# Nanobody designs against a thioredoxin family protein

Target, a thioredoxin family protein: MNVGIVFFGASWCRPCKAAWPLTQRMAEEFGVALDYVDVEYGDNRANDVTAIPTVRAYDEHGDMVAEIRGNVSQGQLDAFFGELS

Starting nanobody, numbered sequentially along the chain: QVQLQESGGGLVQAGGSLRLSCAASGRTSRIRAMGWFRQAPGKEREFVATIVLSSGNAYYTDSVKGRFTISRDNAKNTVYLQMNSLKPDDTAVYYCAAQNFITLNPYRPSDVAYWGQGTQVTVSS

Co-folded model of the target and the binder:
Amino acid sequence: MNVGIVFFGASWCRPCKAAWPLTQRMAEEFGVALDYVDVEYGDNRANDVTAIPTVRAYDEHGDMVAEIRGNVSQGQLDAFFGELS
Amino acid sequence: QVQLQESGGGLVQAGGSLRLSCAASGRTSRIRAMGWFRQAPGKEREFVATIVLSSGNAYYTDSVKGRFTISRDNAKNTVYLQMNSLKPDDTAVYYCAAQNFITLNPYRPSDVAYWGQGTQVTVSS
Repeated sequence: MNVGIVFFGASWCRPCKAAWPLTQRMAEEFGVALDYVDVEYGDNRANDVTAIPTVRAYDEHGDMVAEIRGNVSQGQLDAFFGELS
Repeated sequence: QVQLQESGGGLVQAGGSLRLSCAASGRTSRIRAMGWFRQAPGKEREFVATIVLSSGNAYYTDSVKGRFTISRDNAKNTVYLQMNSLKPDDTAVYYCAAQNFITLNPYRPSDVAYWGQGTQVTVSS
């Protein structure tokens, strides 16, 4: 599947600090684009984000096709990226 | 538009088994996961199980693990819930649910794009 990944976080979010580098490694391993979006800085993609960290995959049409909300662990990232391949 | 048609509900004694089916029709190409929620009287609708249609990977709420098995037949746009070792606490209306995205969290009712009409499952002691 051809997808782009967005990580939603904030500078004050301690779980985001742990999850971001894990997400970066997975995106690099799978060869997919990854954006960091700070939920406080006006990006419309964050409008319906209800917890951080949140990781979303979007297809080439801009539709969300997968999501992890809140607790972003290595195990969840493994399963998330596994469903995208 | 998508329609979900459940079947297979009924009355069964504790320890018994039932198999639910849910067939999807209409514009099904965006459906990425299908599964089941249930609602007991006086309670909120709760997640039971889901299957990712592309991979066949299944995810369950803790109270049904080991007793319920969800499966799919993608050629028929249908999912099945095999419910074994049924308990009175499993009594509920079971709703088929379809989602346009995959999540690794338990699905919330708000994640569901399409609902079935529900089928009653009653487990007597």

All structures here are computer models, and every effect on binding is predicted from them rather than measured.

## Design 1

Predicted binding after p.Ser55Tyr in CDR2 and p.Arg108Met in CDR3 is greatly reduced. In the baseline, Ser55 hydrogen-bonds to Glu83 on the target's helix, and Arg108 lies against target Arg69 despite their shared charge. The variant cannot be placed reliably on the target, so its contacts offer no explanation. The starting nanobody remains the baseline.

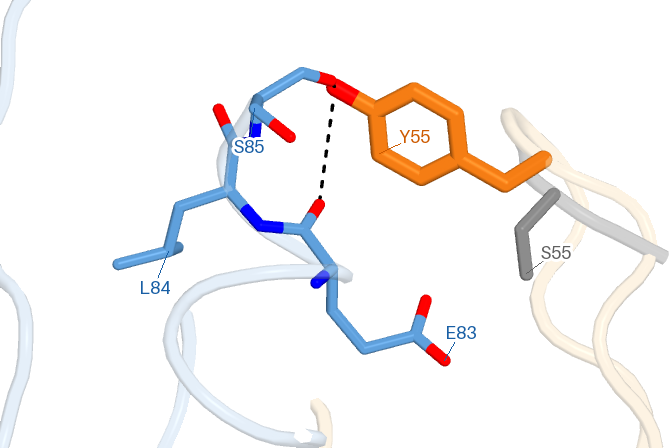
The p.Ser55Tyr site near target Glu83, with the old side chain gray, the new one orange and target residues blue. In every panel, a dashed line is a polar contact in that particular model; the text counts only contacts that most of the models share.

## Design 2

With p.Arg30Phe in CDR1 and p.Ile102Val in CDR3, the nanobody is modelled as a much weaker binder. Phenylalanine cannot replace Arg30's salt bridge to target Asp63. Val102 keeps the backbone hydrogen bonds to Val65 and Glu67 on the target's strand but, being shorter, no longer reaches target Ala66. Either loss may matter, and neither substitution is kept.

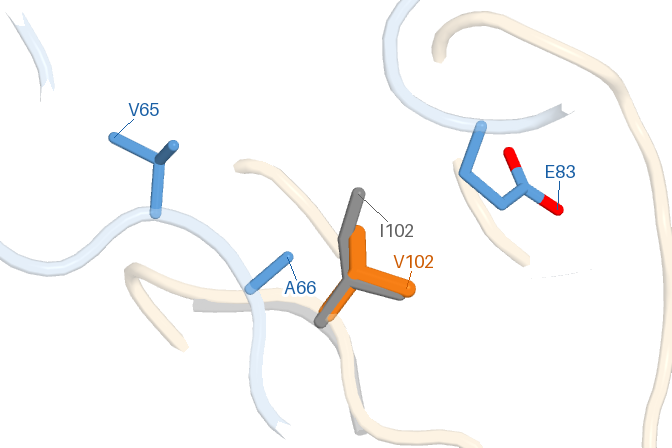
The p.Ile102Val site with target Val65, Ala66 and Glu83.

## Design 3

The predicted grip of the CDR3 variant p.Gln99Met, p.Asn100Lys is tighter than before. Position 99 has no lasting target contact in either form, and position 100 only grazes target Met64 and Val65, so the effect is probably indirect. Elsewhere, binder Arg30 gains a salt bridge to target Asp59 and binder Leu104 settles against target Ile68 and Gln76, although binder Asp111 loses its bridge to target Arg69. This design becomes the baseline.

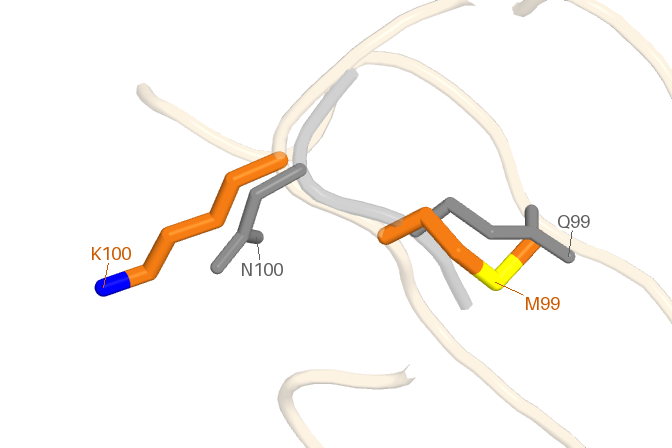
The p.Gln99Met and p.Asn100Lys sites, with no target residue close enough to be drawn.

## Design 4

The pair p.Arg32Lys in CDR1 and p.Lys100Ile falls far short of the baseline in predicted binding. Arg32 rests on target Val65, which lysine hardly reaches, and Ile100 merely brushes target Met64. The previous design's Arg30 bridge to target Asp59 and Leu104 contact with target Ile68 disappear, while Asp111 regains target Arg69. Both substitutions are dropped.

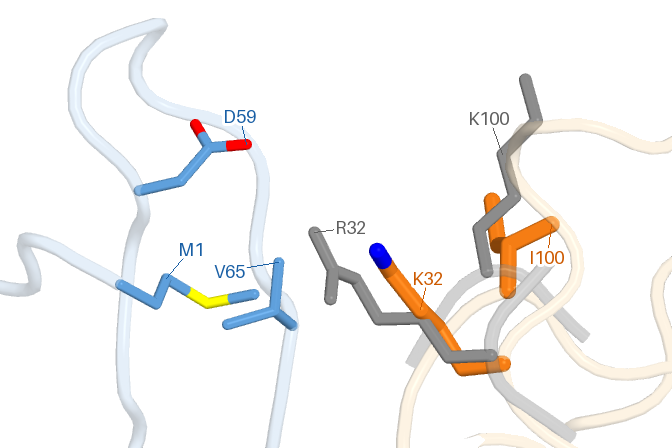
The p.Arg32Lys and p.Lys100Ile sites with target Asp59 and Val65.

## Design 5

For p.Arg30Leu with p.Val52Arg in CDR2, the computed strength of binding shrinks. Leucine gives up Arg30's salt bridges to the target's loop residues Asp59 and Asp63. Arg52 touches target Glu83, as valine does, and adds a salt bridge to it. The new charge pair apparently fails to offset the loss in CDR1, and the baseline stands.

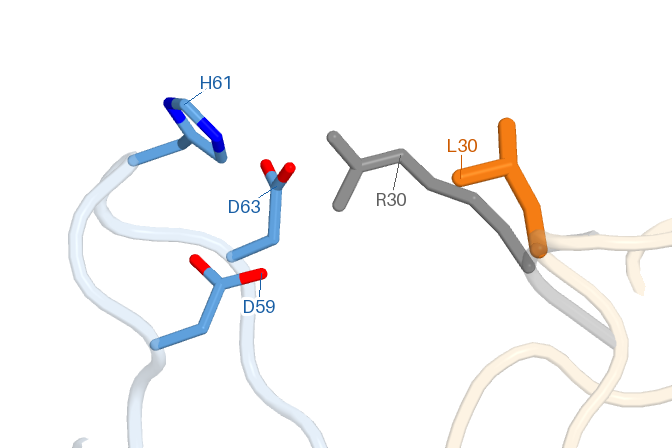
The p.Arg30Leu site with target Asp59 and Asp63.

## Design 6

The CDR3 variant p.Thr103Gln, p.Tyr107Pro is predicted to be a better binder than the baseline. Thr103 hydrogen-bonds only to the backbone of target Glu67. The longer glutamine lies along target Glu67 and Arg69, bonding to the former and to the latter's backbone. Pro107 skims target Arg69, where tyrosine has no stable contact, and may stiffen the loop.

Binder Asn105 also gains hydrogen bonds to target Gln76 and the backbone of target Asn71. This richer polar network plausibly outweighs the losses, which include Arg30's bridge to target Asp59. Both substitutions enter the baseline.

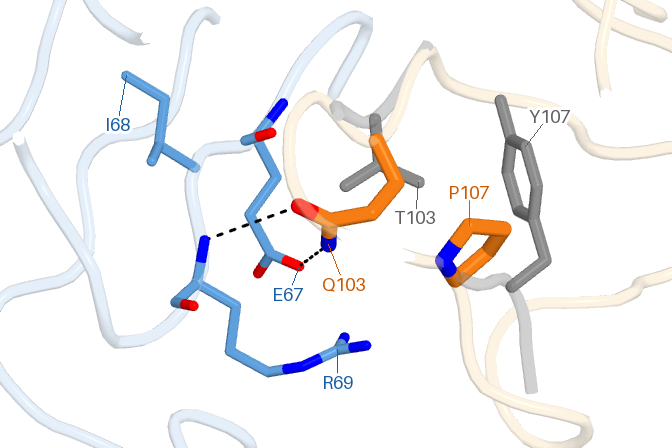
The p.Thr103Gln and p.Tyr107Pro sites with target Glu67, Ile68 and Arg69.

## Design 7

After p.Gln103Lys and p.Arg108Gln, predicted binding is reduced. Lys103 still lies on target Glu67 and Arg69, but it lacks glutamine's hydrogen bonds and brings a positive charge close to that arginine. Gln108 loses touch with target Arg69, and binder Asn105 releases target Asn71 and Gln76. A neutral amide seems to suit position 103 better, and the baseline is retained.

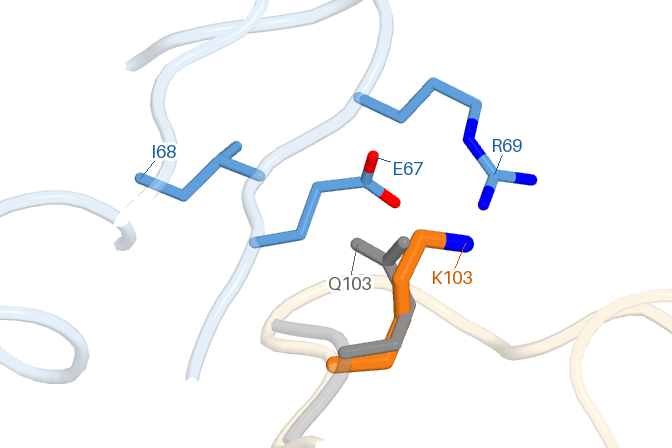
The p.Gln103Lys site with target Glu67 and Arg69.

## Design 8

Modelled with the target, the CDR3 variant p.Arg108Ser, p.Asp111Asn is a far weaker binder. Serine does not reach target Arg69, and neutral Asn111 only grazes it where aspartate forms a salt bridge. Binder Gln103 lets go of it too. Removing Arg108's repulsion evidently does not make up for leaving this arginine with so little support. The pair is discarded.

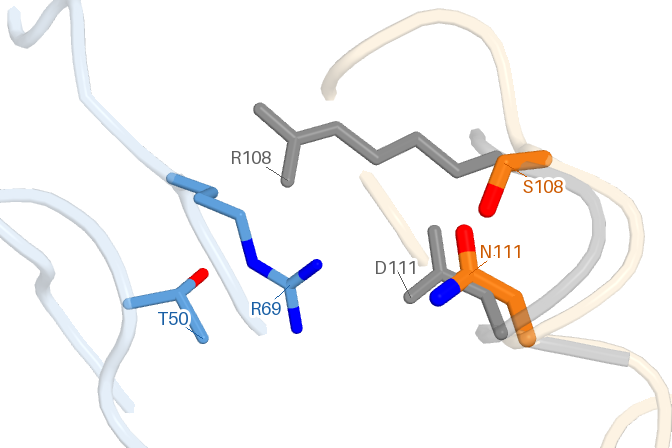
The p.Arg108Ser and p.Asp111Asn sites with target Thr50 and Arg69.

## Design 9

With p.Phe101His and p.Asn105Trp in CDR3, the expected grip is much looser. Phe101 covers target Met64, Val65 and Glu67, whereas histidine misses Glu67. Trp105 forfeits asparagine's hydrogen bonds to target Gln76 and the backbone of target Arg69 and Asn71, keeping only a faint touch on Gln76. A bulky ring appears ill suited to this polar spot. Neither change is carried forward.

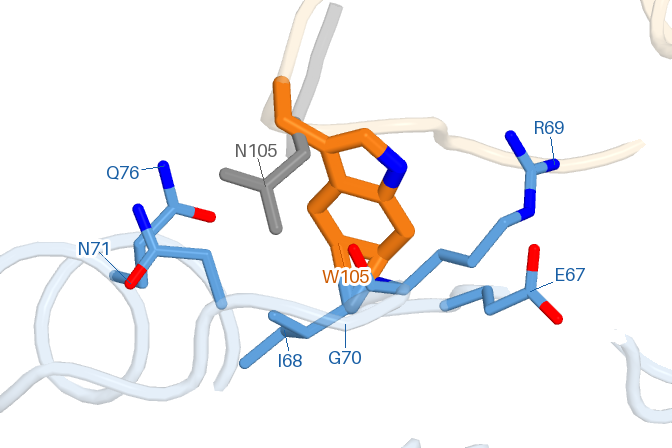
The p.Asn105Trp site with target Arg69, Asn71 and Gln76.

## Design 10

The pair p.Phe101Ser and p.Asn105Thr roughly matches the baseline in predicted binding. Like histidine, Ser101 contacts target Met64 and Val65 but misses Glu67. Thr105, however, keeps the hydrogen bond to the backbone of target Arg69 and rests against that residue, though it loses Asn71 and Gln76. This suggests that Trp105 is the likelier problem in design 9. The baseline is unchanged.

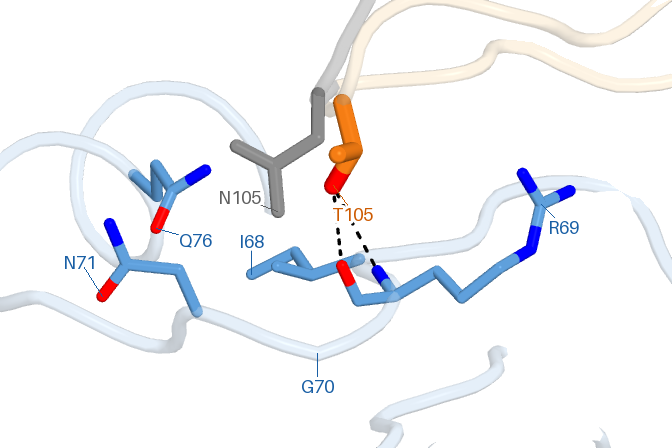
The p.Asn105Thr site with target Arg69, Asn71 and Gln76.

## Design 11

For p.Arg32Gly with p.Val52Ile, computed binding strength shrinks sharply. In this baseline Arg32 both rests on target Val65 and forms a salt bridge with target Asp59, and glycine does neither. Ile52 touches target Glu83 as valine does, but binder Tyr59 loses its hydrogen bond there, perhaps through crowding. Both substitutions are set aside.

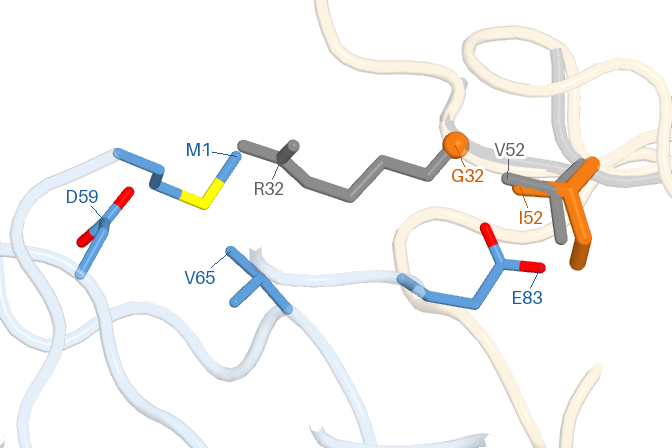
The p.Arg32Gly and p.Val52Ile sites with target Asp59, Val65 and Glu83.

## Design 12

The p.Phe101Lys, p.Asp111Tyr variant is predicted to be a much worse binder than the baseline. It removes both the ring lying on the target's strand and the acid that pairs with target Arg69. No dependable bound arrangement emerges, so the new side chains cannot be judged separately. The baseline stays.

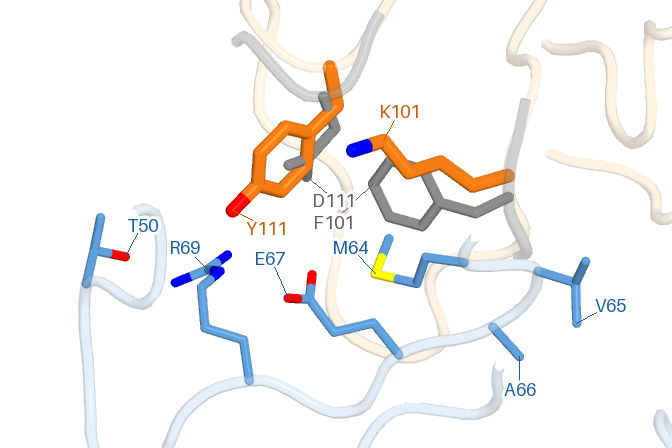
The p.Phe101Lys and p.Asp111Tyr sites with target Met64, Val65, Glu67 and Arg69.

## Design 13

Predicted binding after p.Tyr59Leu in CDR2 and p.Ile102Met is greatly reduced. Leucine has no hydroxyl to maintain Tyr59's hydrogen bond to target Glu83. Met102 preserves isoleucine's backbone bonds and its contacts with target Ala66 and Glu83, which casts suspicion on Leu59. Binder Arg32 and Gln103 also disengage from target Asp59 and Arg69, respectively. Neither substitution is adopted.

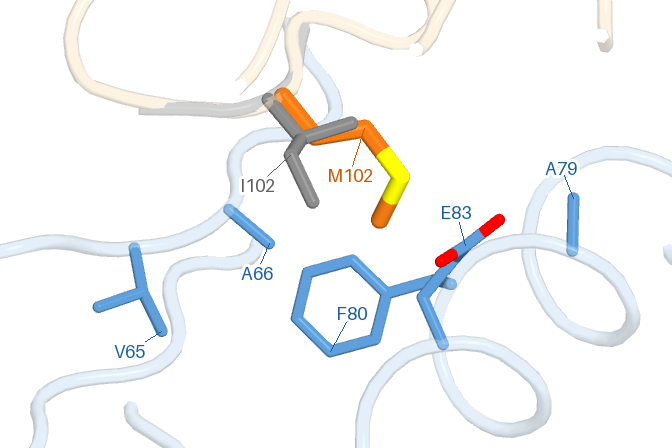
The p.Ile102Met site with target Val65, Ala66 and Glu83.

## Design 14

With p.Arg30Tyr and p.Phe101Leu, the nanobody is modelled as a far weaker binder. Arg30 only brushes target Asp63 in this baseline, and tyrosine has no lasting contact. Leu101 misses target Glu67, but so does Ser101 in design 10, so these local changes explain little. Binder Gln103 and Asn105 losing their bonds to the target's backbone at Arg69 and Asn71 may contribute. The baseline holds.

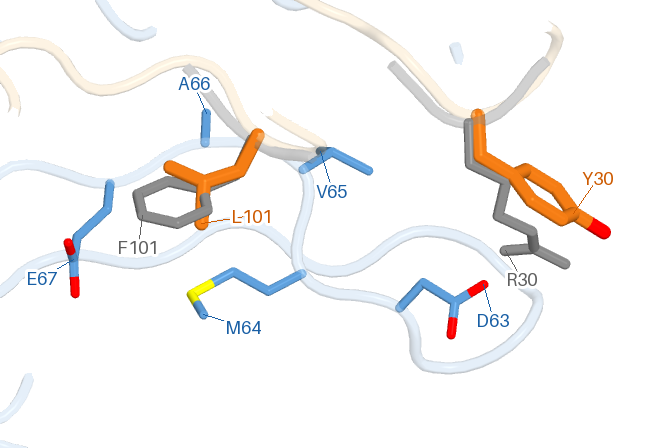
The p.Arg30Tyr and p.Phe101Leu sites with target Asp63, Met64, Val65 and Glu67.

## Design 15

The predicted grip of the p.Val52Ala, p.Arg108Ile variant is tighter than before. Ile108 still lies against target Arg69 but without the like-charge repulsion, whereas glutamine and serine at this position lose the contact. Ala52 draws back from target Glu83, and binder Ile102 leaves target Ala66. Uncharged contact with the arginine is a plausible reason for the gain, though Ala52 may share the credit. This design becomes the baseline.

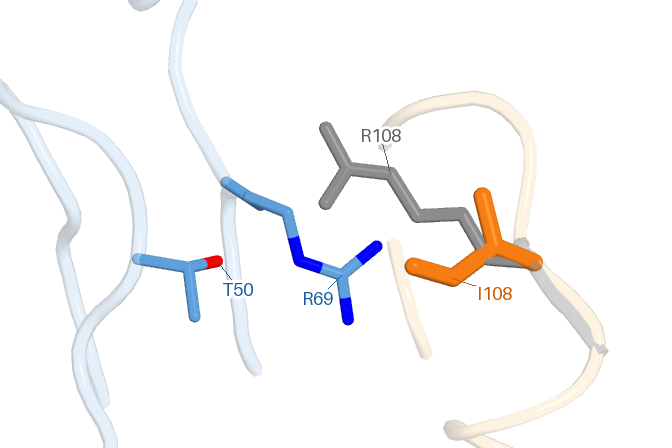
The p.Arg108Ile site with target Thr50 and Arg69.

## Design 16

The pair p.Arg30His and p.Asp111Asn underperforms the baseline in predicted binding. Histidine loses the salt bridge that Arg30 makes here with target Asp63. Asn111 escapes the repulsion from target Glu67 but trades a salt bridge with target Arg69 for a hydrogen bond. A new bond from binder Pro106's backbone to that arginine does not appear to compensate. Both substitutions are dropped.

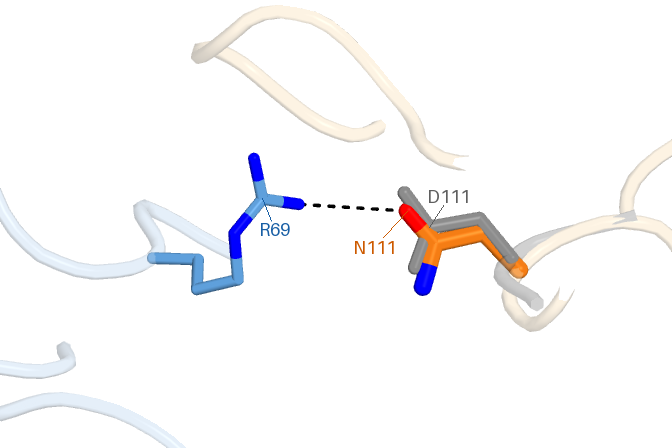
The p.Asp111Asn site with target Arg69.

## Design 17

For p.Arg30Lys with p.Asn57Arg in CDR2, computed binding strength stays about the same. Lysine keeps the salt bridge to target Asp63, suggesting that positive charge is what counts at position 30. Arg57 exchanges asparagine's hydrogen bond to target Glu83 for contact with Ala79 on the same helix. The baseline is kept.

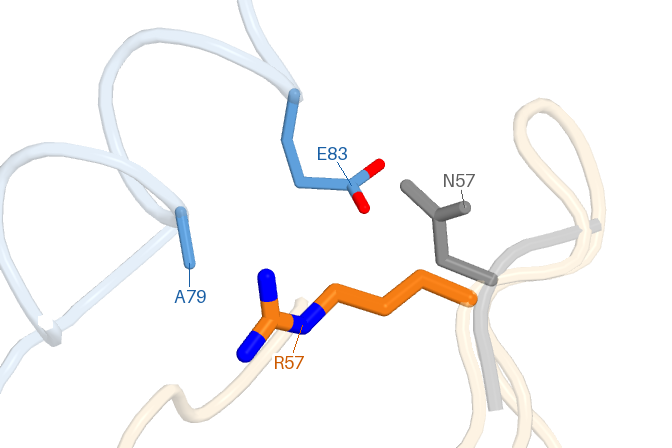
The p.Asn57Arg site with target Ala79 and Glu83.

## Design 18

The p.Ser55Tyr, p.Asn57Ala variant is expected to bind far worse than the baseline. Both original side chains hydrogen-bond to target Glu83; tyrosine merely leans on it and alanine has no stable contact. Binder Tyr59 loses its bond as well, and a new one from binder Ser54 seems insufficient for a carboxylate that favors donors around it. The pair is discarded.

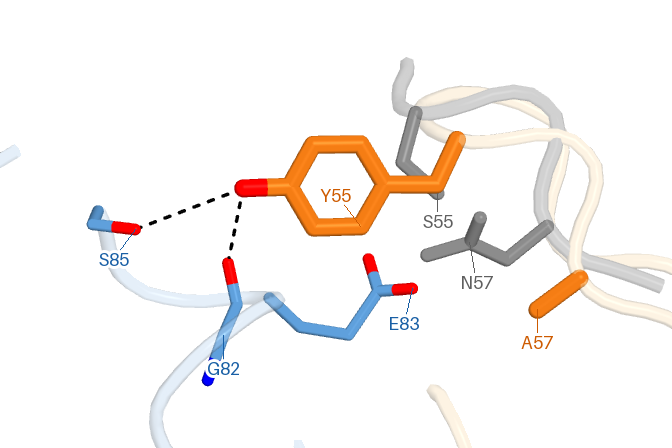
The p.Ser55Tyr and p.Asn57Ala sites with target Glu83.

## Design 19

After p.Leu104Phe and p.Asp111Val in CDR3, predicted binding is greatly reduced. Phe104 keeps leucine's backbone bond to target Glu67 and its seat on target Ile68, Ala79 and Phe80, and it adds contacts with target Gln76 and Glu83. Val111, however, abandons the salt bridge to target Arg69, and binder Tyr59, Gln103 and Asn105 lose hydrogen bonds. The missing charge, displacement by the larger ring, or both could be responsible. The baseline is unchanged.

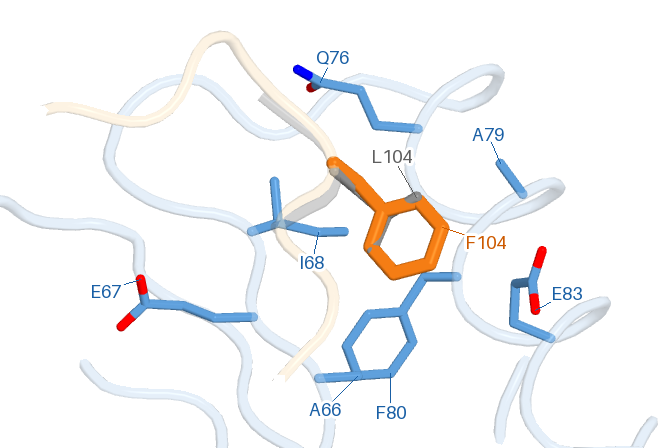
The p.Leu104Phe site with target Ile68, Gln76, Ala79, Phe80 and Glu83.

## The final nanobody and what the target favors

Design 15 is the best overall, with a confidently modelled interface and much stronger predicted binding than the starting nanobody. It carries p.Val52Ala, p.Gln99Met, p.Asn100Lys, p.Thr103Gln, p.Tyr107Pro and p.Arg108Ile.

Final sequence: QVQLQESGGGLVQAGGSLRLSCAASGRTSRIRAMGWFRQAPGKEREFVATIALSSGNAYYTDSVKGRFTISRDNAKNTVYLQMNSLKPDDTAVYYCAAMKFIQLNPPIPSDVAYWGQGTQVTVSS

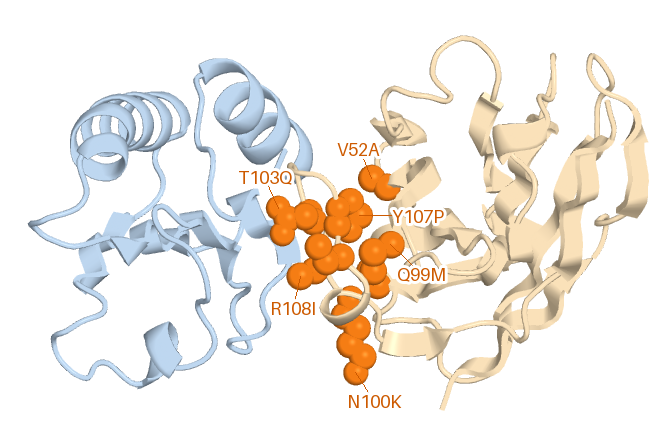
The final complex, with the target pale blue, the binder pale orange and side chains that differ from the start as orange spheres.

Because every design changes a pair of residues, preferences at single positions are inferences. The predictions favor a CDR3 whose backbone pairs with the target's strand through Ile102 and Leu104, with the leucine seated on target Ile68, Ala79 and Phe80. Around target Arg69 they favor a neutral amide at binder position 103, a small polar residue at 105, an uncharged side chain that keeps contact at 108 and an acid at 111. Binder Met99, Lys100 and Pro107 accompany predicted gains with little or no direct contact.

On the flanks, the predictions favor arginine or lysine at binder position 30 and arginine at 32, facing target Asp63 and Asp59. Target Glu83 is best served by hydrogen-bond donors, notably binder Ser55 and Tyr59, with a small residue at 52; position 57 tolerates arginine. The changes to avoid are those that remove CDR1's positive charges or Asp111, strip the donors from target Glu83, place positive charge beside target Arg69, or put a bulky ring at binder position 55 or 105.